Student: What surface of the target, a sce7726 family protein from Permianibacter fluminis, does this 65-residue minibinder cover?

Tutor: Mainly the face of a helix, where an exposed tryptophan lies among positively charged and polar side chains.

Student: The target sequence is MREHAIRTALCQQLQSSVRPSPVVLEELRLGRGVVRADVVAVYGHLDCYEIKSSRDTLQRLVKQGWQYGRVFDHVTLVTAVRHLDAALDLIPDWWGVMIVDETHERLTWQRSPHANPGFSPLALAQLLEREEIQPNLLALEETRATRLPLYRLHELLAEKLMVADLKELVRRCLLNRTPVRADPLPA

The binder starts as MKKLKLLLKNFLLQNSGKVIIVPIYDSKEAKEDLEYLFSDPEFRKQYPKAWKQYKEYKKKEKKKQ

Computed backbone of the complex, before any changes:
Amino acid sequence: MREHAIRTALCQQLQSSVRPSPVVLEELRLGRGVVRADVVAVYGHLDCYEIKSSRDTLQRLVKQGWQYGRVFDHVTLVTAVRHLDAALDLIPDWWGVMIVDETHERLTWQRSPHANPGFSPLALAQLLEREEIQPNLLALEETRATRLPLYRLHELLAEKLMVADLKELVRRCLLNRTPVRADPLPA
Amino acid sequence: MKKLKLLLKNFLLQNSGKVIIVPIYDSKEAKEDLEYLFSDPEFRKQYPKAWKQYKEYKKKEKKKQ
């Protein structure tokens, strides 16, 4: 299966097997745009799915994994069978793995993810835009929010919110940006 | 570039209590990815032995240039 078909199957499987159905984001930018997460499911958690088709290399996986591990509650590698052994050497043990079933054109769990053992509050805050941060800082009576540069807003938000509150804010902001995804990706 | 690729794999494996494993690629992209990772203070803090070894590698690379 090519990446597009894998992505379609993944989105269909998420919509049918997760309740309530998640909002699905694609190509979410991380690390100042250096990394893009292929598929992010937003519901009670922020869950990332990284797709490696048989045509892909595993070359970027370490850089991607570092950025994903700073912000997502779960990360799952969705991989062609030929990559499995090499990928298992490259990913953290807490990541889930799904295998592309070429015969049935579906994805099969190899292992479930565990919860991310660590986050970066700053990296979480950096998912948010000025328009999302500034009102929340003003509500916390941080009046400097109107005149500080964005990187300072990220730092202040990460300092002022407990991690649980920051994660919830990030989840809500991401939900507000993106329409609910109801259909598979076009072929 | 085979020695670089193997060095980087062993380098990160030795330091990966939370397993970030560098792919075994002998490429410009692998070098760029390691520069990206080690430019991050949080990454250096989490992998201090890897950071030390990377600085030693960079010193050797500069002498060859």

Tutor: The structures, and every verdict on binding, are computed rather than measured.

Student: The first step is E29N/D33Y/F43G. Glu29 lies against the target's Gln59, Asp33 forms a salt bridge with its Lys63, and Phe43 rests on its Trp66. Would this count as affinity maturation?

Tutor: No, predicted affinity erodes, and no reliable pose emerges. Losing both a charge pair and an aromatic ring could explain it, though the blame can't be divided. The starting binder remains our working design.

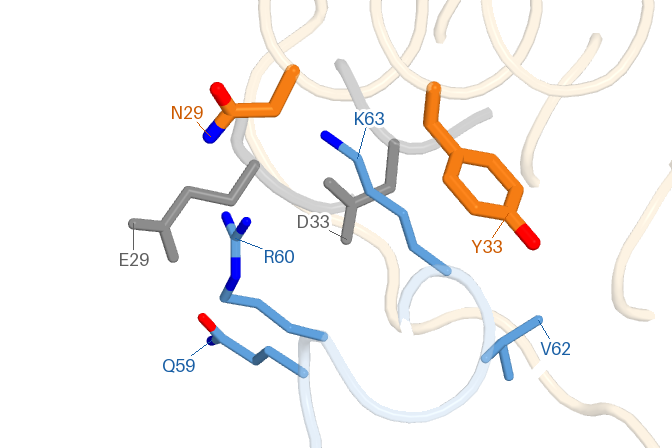
D33Y and E29N near target Gln59, Arg60 and Lys63, with old side chains gray, new ones orange and target residues blue. Throughout, dashed lines are the polar contacts of just the one model drawn; a bond that most other predictions lack is treated as absent in the text.

Student: Tyr25, on the binder's second strand, has no consistent target contact. How does the Y25W variant compare?

Tutor: It is predicted to bind more weakly, with no trustworthy placement on the target. The contacts don't explain why, and Tyr25 stays.

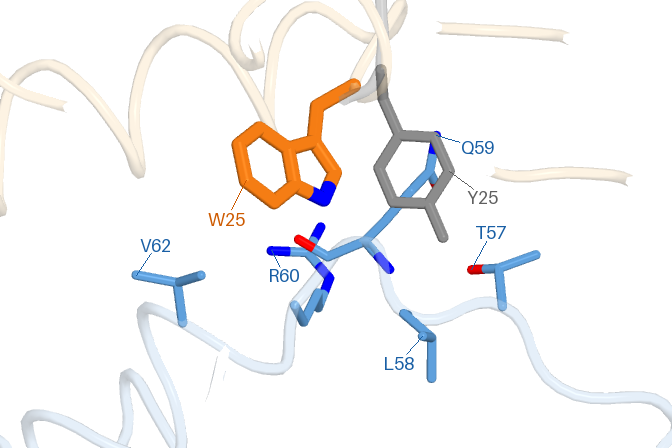
Y25W with target residues Thr57 to Arg60 and Val62.

Student: Consider L13K/V19I/Q46V. The strand residues Leu13 and Val19 have no lasting contacts, while Gln46, in the second helix, leans on the target's Trp66. Does this raise, lower or preserve binding?

Tutor: It preserves predicted binding, so we don't adopt it. Lys13 makes no regular contact, Ile19 grazes the target's Asp89 and Leu90, and Val46 still meets Trp66.

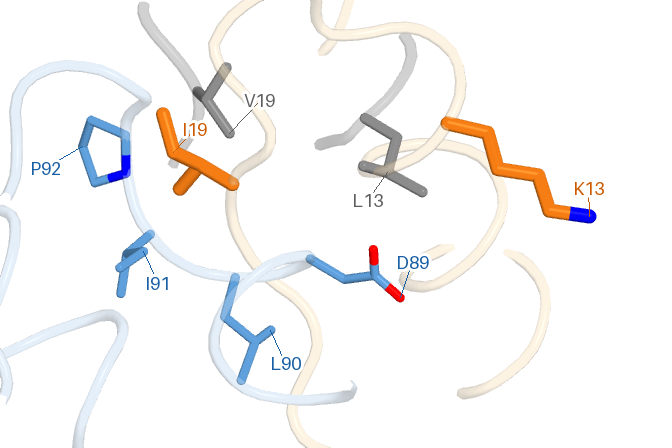
V19I and L13K with target Asp89, Leu90, Ile91 and Pro92.

Student: E29Q removes the charge from the first-helix residue touching the target's Gln59. Does affinity mature?

Tutor: No, computed affinity stays flat. Gln29 hydrogen-bonds to the target's Arg60 instead, apparently an even trade. We keep Glu29.

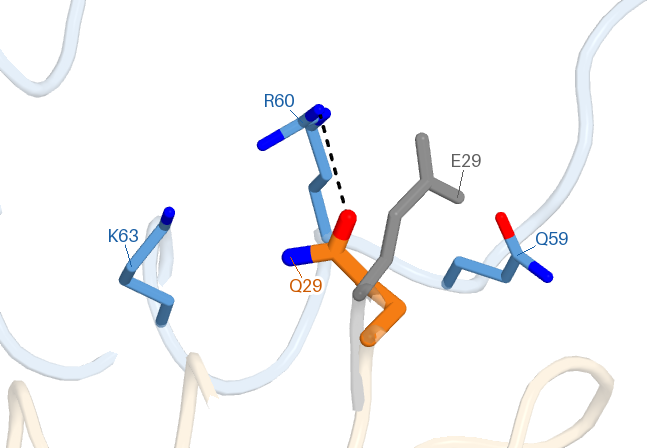
E29Q with target Gln59, Arg60 and Lys63.

Student: Next is K18E/E42Q/Y47F. Lys18 has no stable partner, and Tyr47 skims the target's Trp66. Glu42 touches that ring, pairs with the target's Arg70 and hydrogen-bonds to its Ser120. How does this variant bind?

Tutor: More weakly, by prediction, and its pose is uncertain, so it is dropped. Glutamine can't form the salt bridge with Arg70, a plausible cost, but either other mutation could contribute.

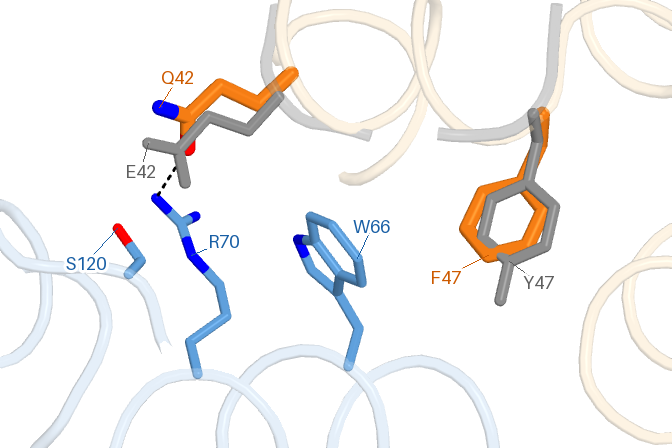
E42Q and Y47F with target Trp66, Arg70 and Ser120.

Student: Take N15P/S27T/Q46L. In the binder's loops, Asn15 has no regular contact and Ser27 hydrogen-bonds to the target's Gln59. Gln46 sits on its Trp66. What happens to binding?

Tutor: It is expected to hold about level, and the working design stands. The pose moves, neither Pro15 nor Thr27 holds a contact, and Leu46 stays on Trp66. The bond to Gln59 seems dispensable, at least in this combination.

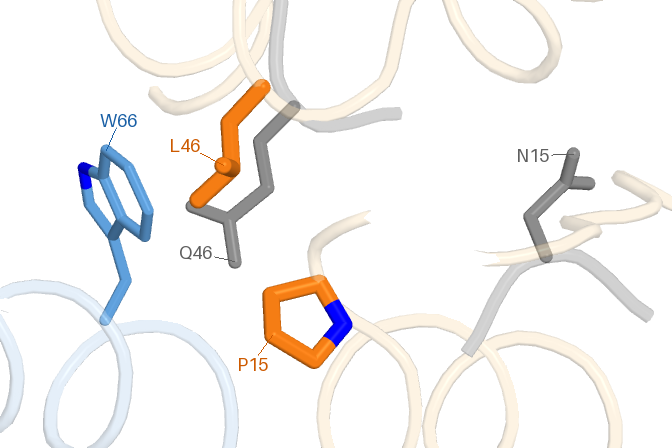
Q46L and N15P with target Trp66.

Student: F43M puts a flexible chain in place of the second-helix ring lying on the target's Trp66. Is that an affinity-maturing change?

Tutor: No, modelled affinity falls, and the binder has no dependable pose. Methionine is hydrophobic too, so the ring's flat, rigid shape probably matters. Phe43 stays.

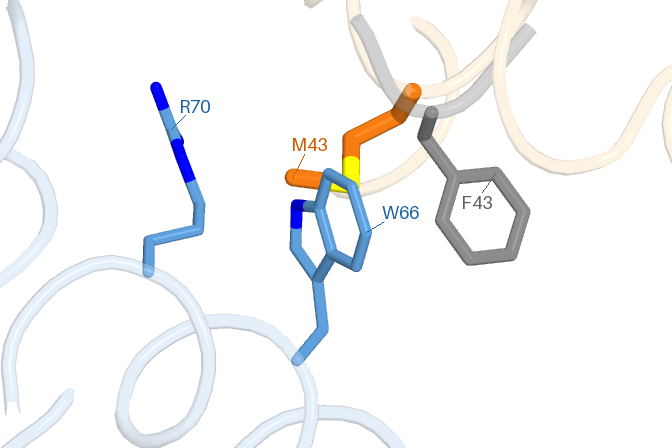
F43M laid onto the earlier design's pose, with target Trp66 and Arg70.

Student: Ile21, on the second strand, doesn't consistently reach the target. Describe how I21L binds.

Tutor: Much as the working design does, in the prediction, so it isn't retained. Leu21 brushes the target's Asp89 and Leu90, while the binder's Asp40 stops packing against Trp66. Both look like minor changes.

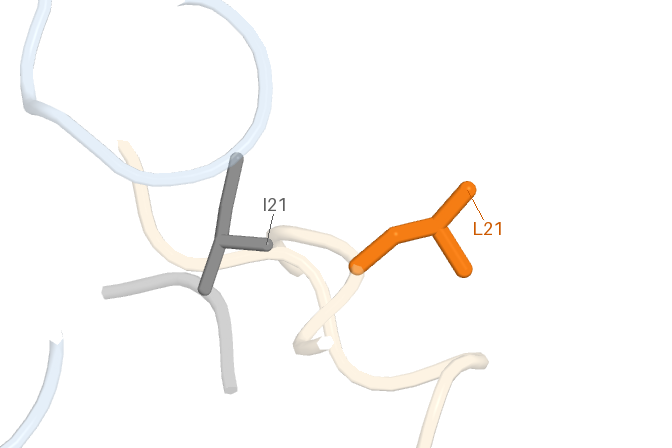
I21L, with the old binder laid onto the new pose and no target residue near enough to draw.

Student: Consider L4K/S16N/K18Q. Leu4 and Ser16 are in loops, Lys18 is on the second strand, and none has a steady contact. Does binding rise, fall or hold?

Tutor: Predicted binding rises, and this becomes the working design. Gln18 hydrogen-bonds to the backbone of the target's Ile91 and Asp93, makes a further bond to Asp93, and nestles against Pro92 and Asp93. The binder's Ile20 gains packing on Ile91, while its Asp40 loses packing on Trp66. Lys4 and Asn16 have no consistent partners. An amide can both donate and accept hydrogen bonds, which suits exposed backbone, so Gln18 is the likeliest contributor, although this step doesn't isolate it.

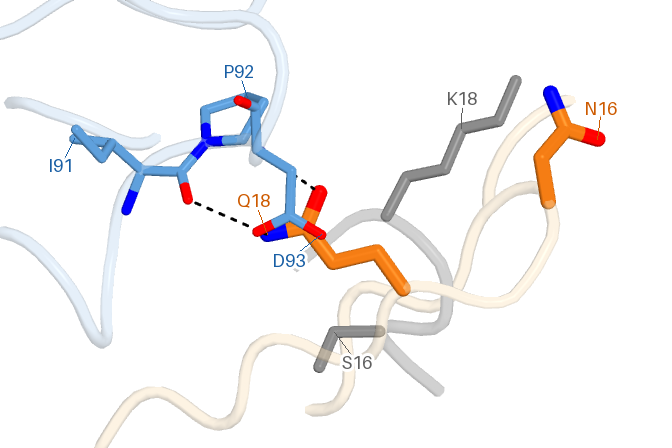
K18Q and S16N with target Ile91, Pro92 and Asp93, the old binder laid onto the new pose.

Student: Asn10, on the first strand, has no sustained target contact. Would N10L mature affinity?

Tutor: Yes, predicted affinity improves greatly, and we carry it forward. Leu10 has no sustained contact either. Elsewhere, the binder's Asn16 gains a hydrogen bond to the target's Asp93, and its Val22 loses packing on Leu90. Leucine suits strands better than asparagine and may steady the binder's fold, but the contacts alone don't account for so large a gain.

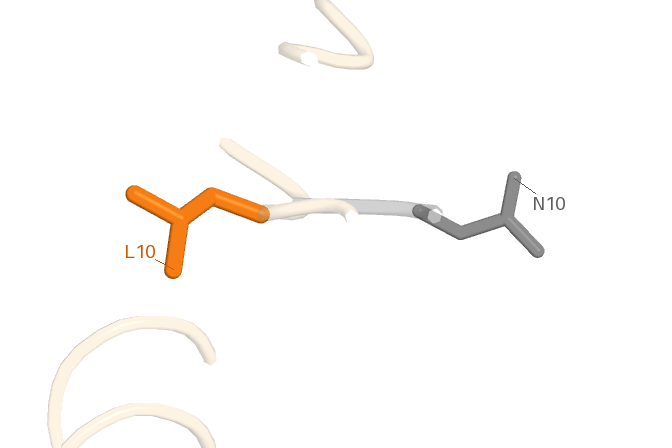
N10L, with the old binder laid onto the new pose and no target residue close enough to show.

Student: F43L returns to the ring that rests on the target's Trp66. How does this variant compare with the new working design?

Tutor: It is predicted to bind far more weakly, and is discarded. Leu43 still touches Trp66, so contact alone is evidently insufficient. Together with the methionine and glycine variants, this suggests the position needs an aromatic surface.

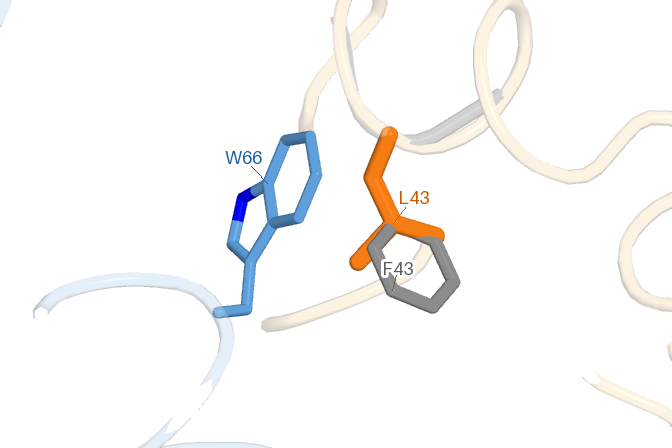
F43L with target Trp66.

Student: Consider Q18W, replacing the glutamine that bonds to the target's Ile91 and Asp93 and lies against Pro92. Which way does binding go?

Tutor: Sharply down in the model, so Gln18 stays. The pose shifts and Trp18 finds no lasting partner. The binder also loses Asn16's bond to Asp93 and Ile20's packing on Ile91 and Pro92. The bulky ring probably can't reproduce the amide's bonds, and the neighbouring contacts seem to depend on them.

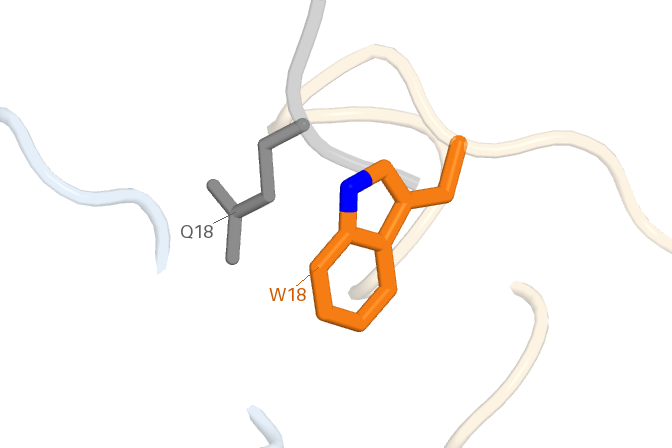
Q18W, with the old binder laid onto the new pose and no target residue within drawing range.

Student: Now I21L/D40N/E42R. Ile21 grazes the target's Asp89 and Leu90, Asp40 hydrogen-bonds to its Trp66, and Glu42 engages its Trp66, Arg70 and Ser120. Does this mature affinity?

Tutor: No, computed affinity erodes, and we leave it behind. Leu21 only skims Leu90, Asn40 touches Trp66 without the hydrogen bond, and Arg42 brings a positive charge close to Arg70. The binder's Val22 and Leu37 gain packing on the target's Leu90 and Val62 respectively, while its Tyr36 loses packing on Gln67. Trading a salt bridge for repulsion is a likely cause, though the lost bond at position 40 could matter too.

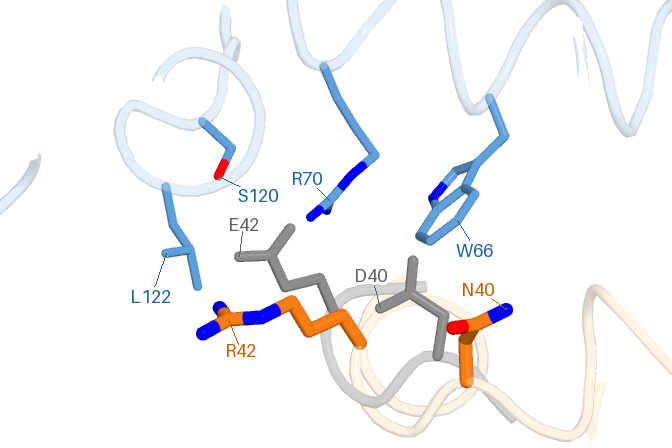
E42R and D40N with target Trp66, Arg70, Ser120 and Leu122.

Student: What about L12H/D33S/L37I? Leu12 lightly touches the target's Val62. In the first helix, Asp33 pairs with the target's Lys63, and Leu37 lies across Lys63 and Trp66.

Tutor: That variant is expected to bind much more weakly, with no credible pose, so it is set aside. Serine gives up the salt bridge, isoleucine is less comfortable in a helix, and histidine makes a hydrophobic position more polar. Any of these might be responsible.

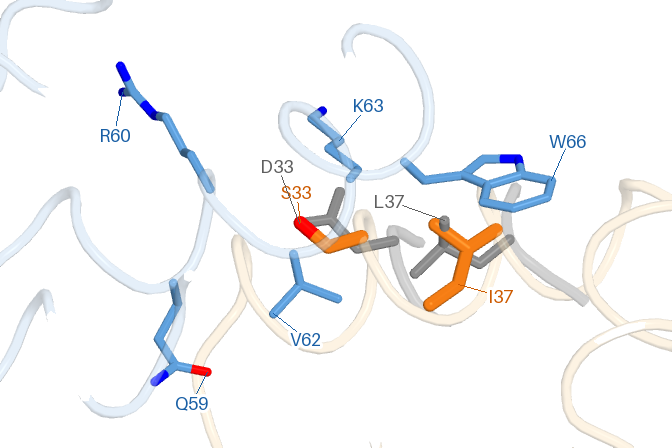
L37I and D33S with target Gln59, Arg60, Val62, Lys63 and Trp66.

Student: Consider Q46L by itself, where glutamine leans on the target's Trp66. Does it raise, lower or preserve binding?

Tutor: It lowers predicted binding, and Gln46 stays. Leu46 still meets Trp66, and the binder's Asp40 regains packing there, so the contacts offer no clear reason. This mutation appeared earlier in a neutral combination, so its effect may depend on the surrounding sequence or pose.

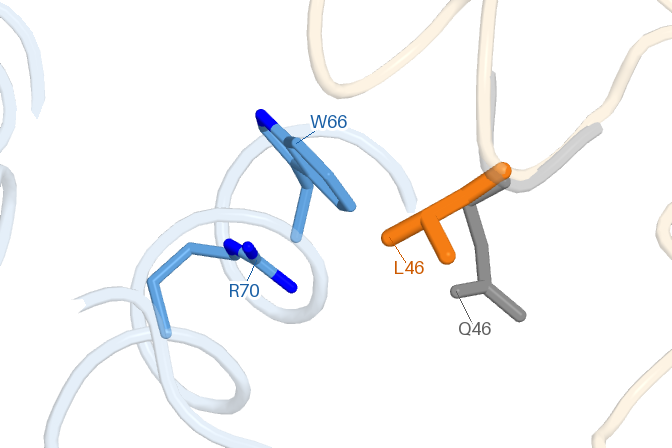
Q46L with target Trp66 and Arg70.

Student: Glu29 now only brushes the target's Gln59. Would reversing its charge with E29R mature affinity?

Tutor: No, predicted affinity is about unchanged, and Glu29 remains. Arg29 lies against the target's Gln59 and Arg60, close to the latter's positive charge. Added packing may offset repulsion, or this position may simply count for little, as the glutamine result also suggests.

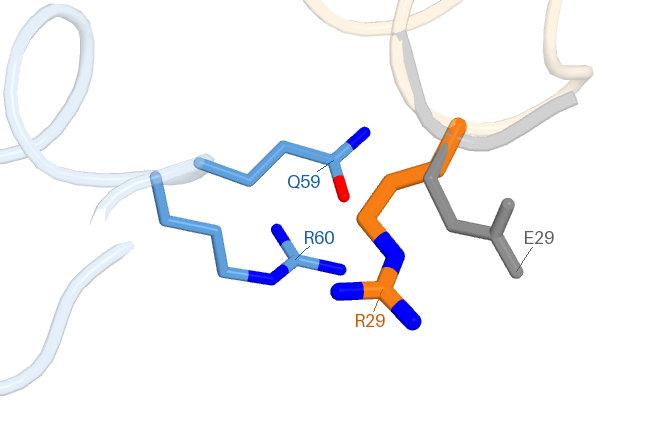
E29R with target Gln59 and Arg60.

Student: Which design comes out best overall?

Tutor: The one carrying L4K/N10L/S16N/K18Q. It is predicted to bind far better than the start, and its interface is modelled with confidence.

Its sequence is MKKKKLLLKLFLLQNNGQVIIVPIYDSKEAKEDLEYLFSDPEFRKQYPKAWKQYKEYKKKEKKKQ

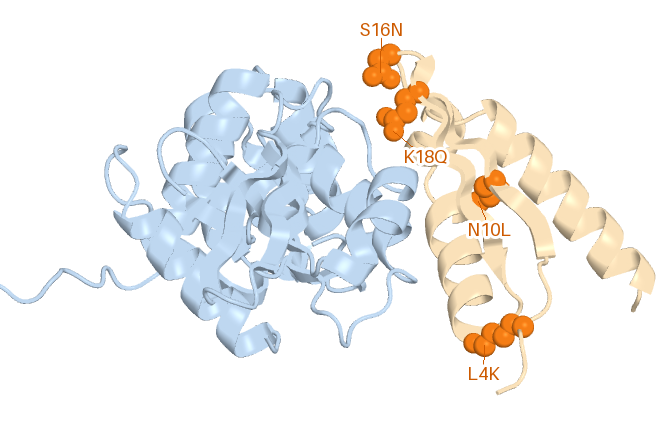
The whole final complex, with the target pale blue, the binder pale orange and side chains that differ from the start as orange spheres.

Student: So what does this target want from a binder?

Tutor: The predictions favor covering two patches. On the helical one, the binder's Leu37, Phe43, Gln46 and Tyr47 surround the target's Trp66, with an aromatic ring preferred at 43, and Asp40 hydrogen-bonds to it. Acids at binder positions 33 and 42 complement the target's Lys63 and Arg70, though these were changed only alongside other mutations. The binder's Tyr36 adds packing and a hydrogen bond to the target's Gln67, and its Val22 covers Val62.

At the target's Leu90 to Asp93 patch, the predictions favor amides at binder positions 16 and 18 for hydrogen bonding, with hydrophobic Ile20 beside them. They also favor leucine at position 10, seemingly for indirect support, while position 29 tolerates either charge. They weigh against aliphatic replacements for Phe43, tryptophan at 18 or 25, leucine at 46 in the final design, and probably a positive charge facing the target's Arg70.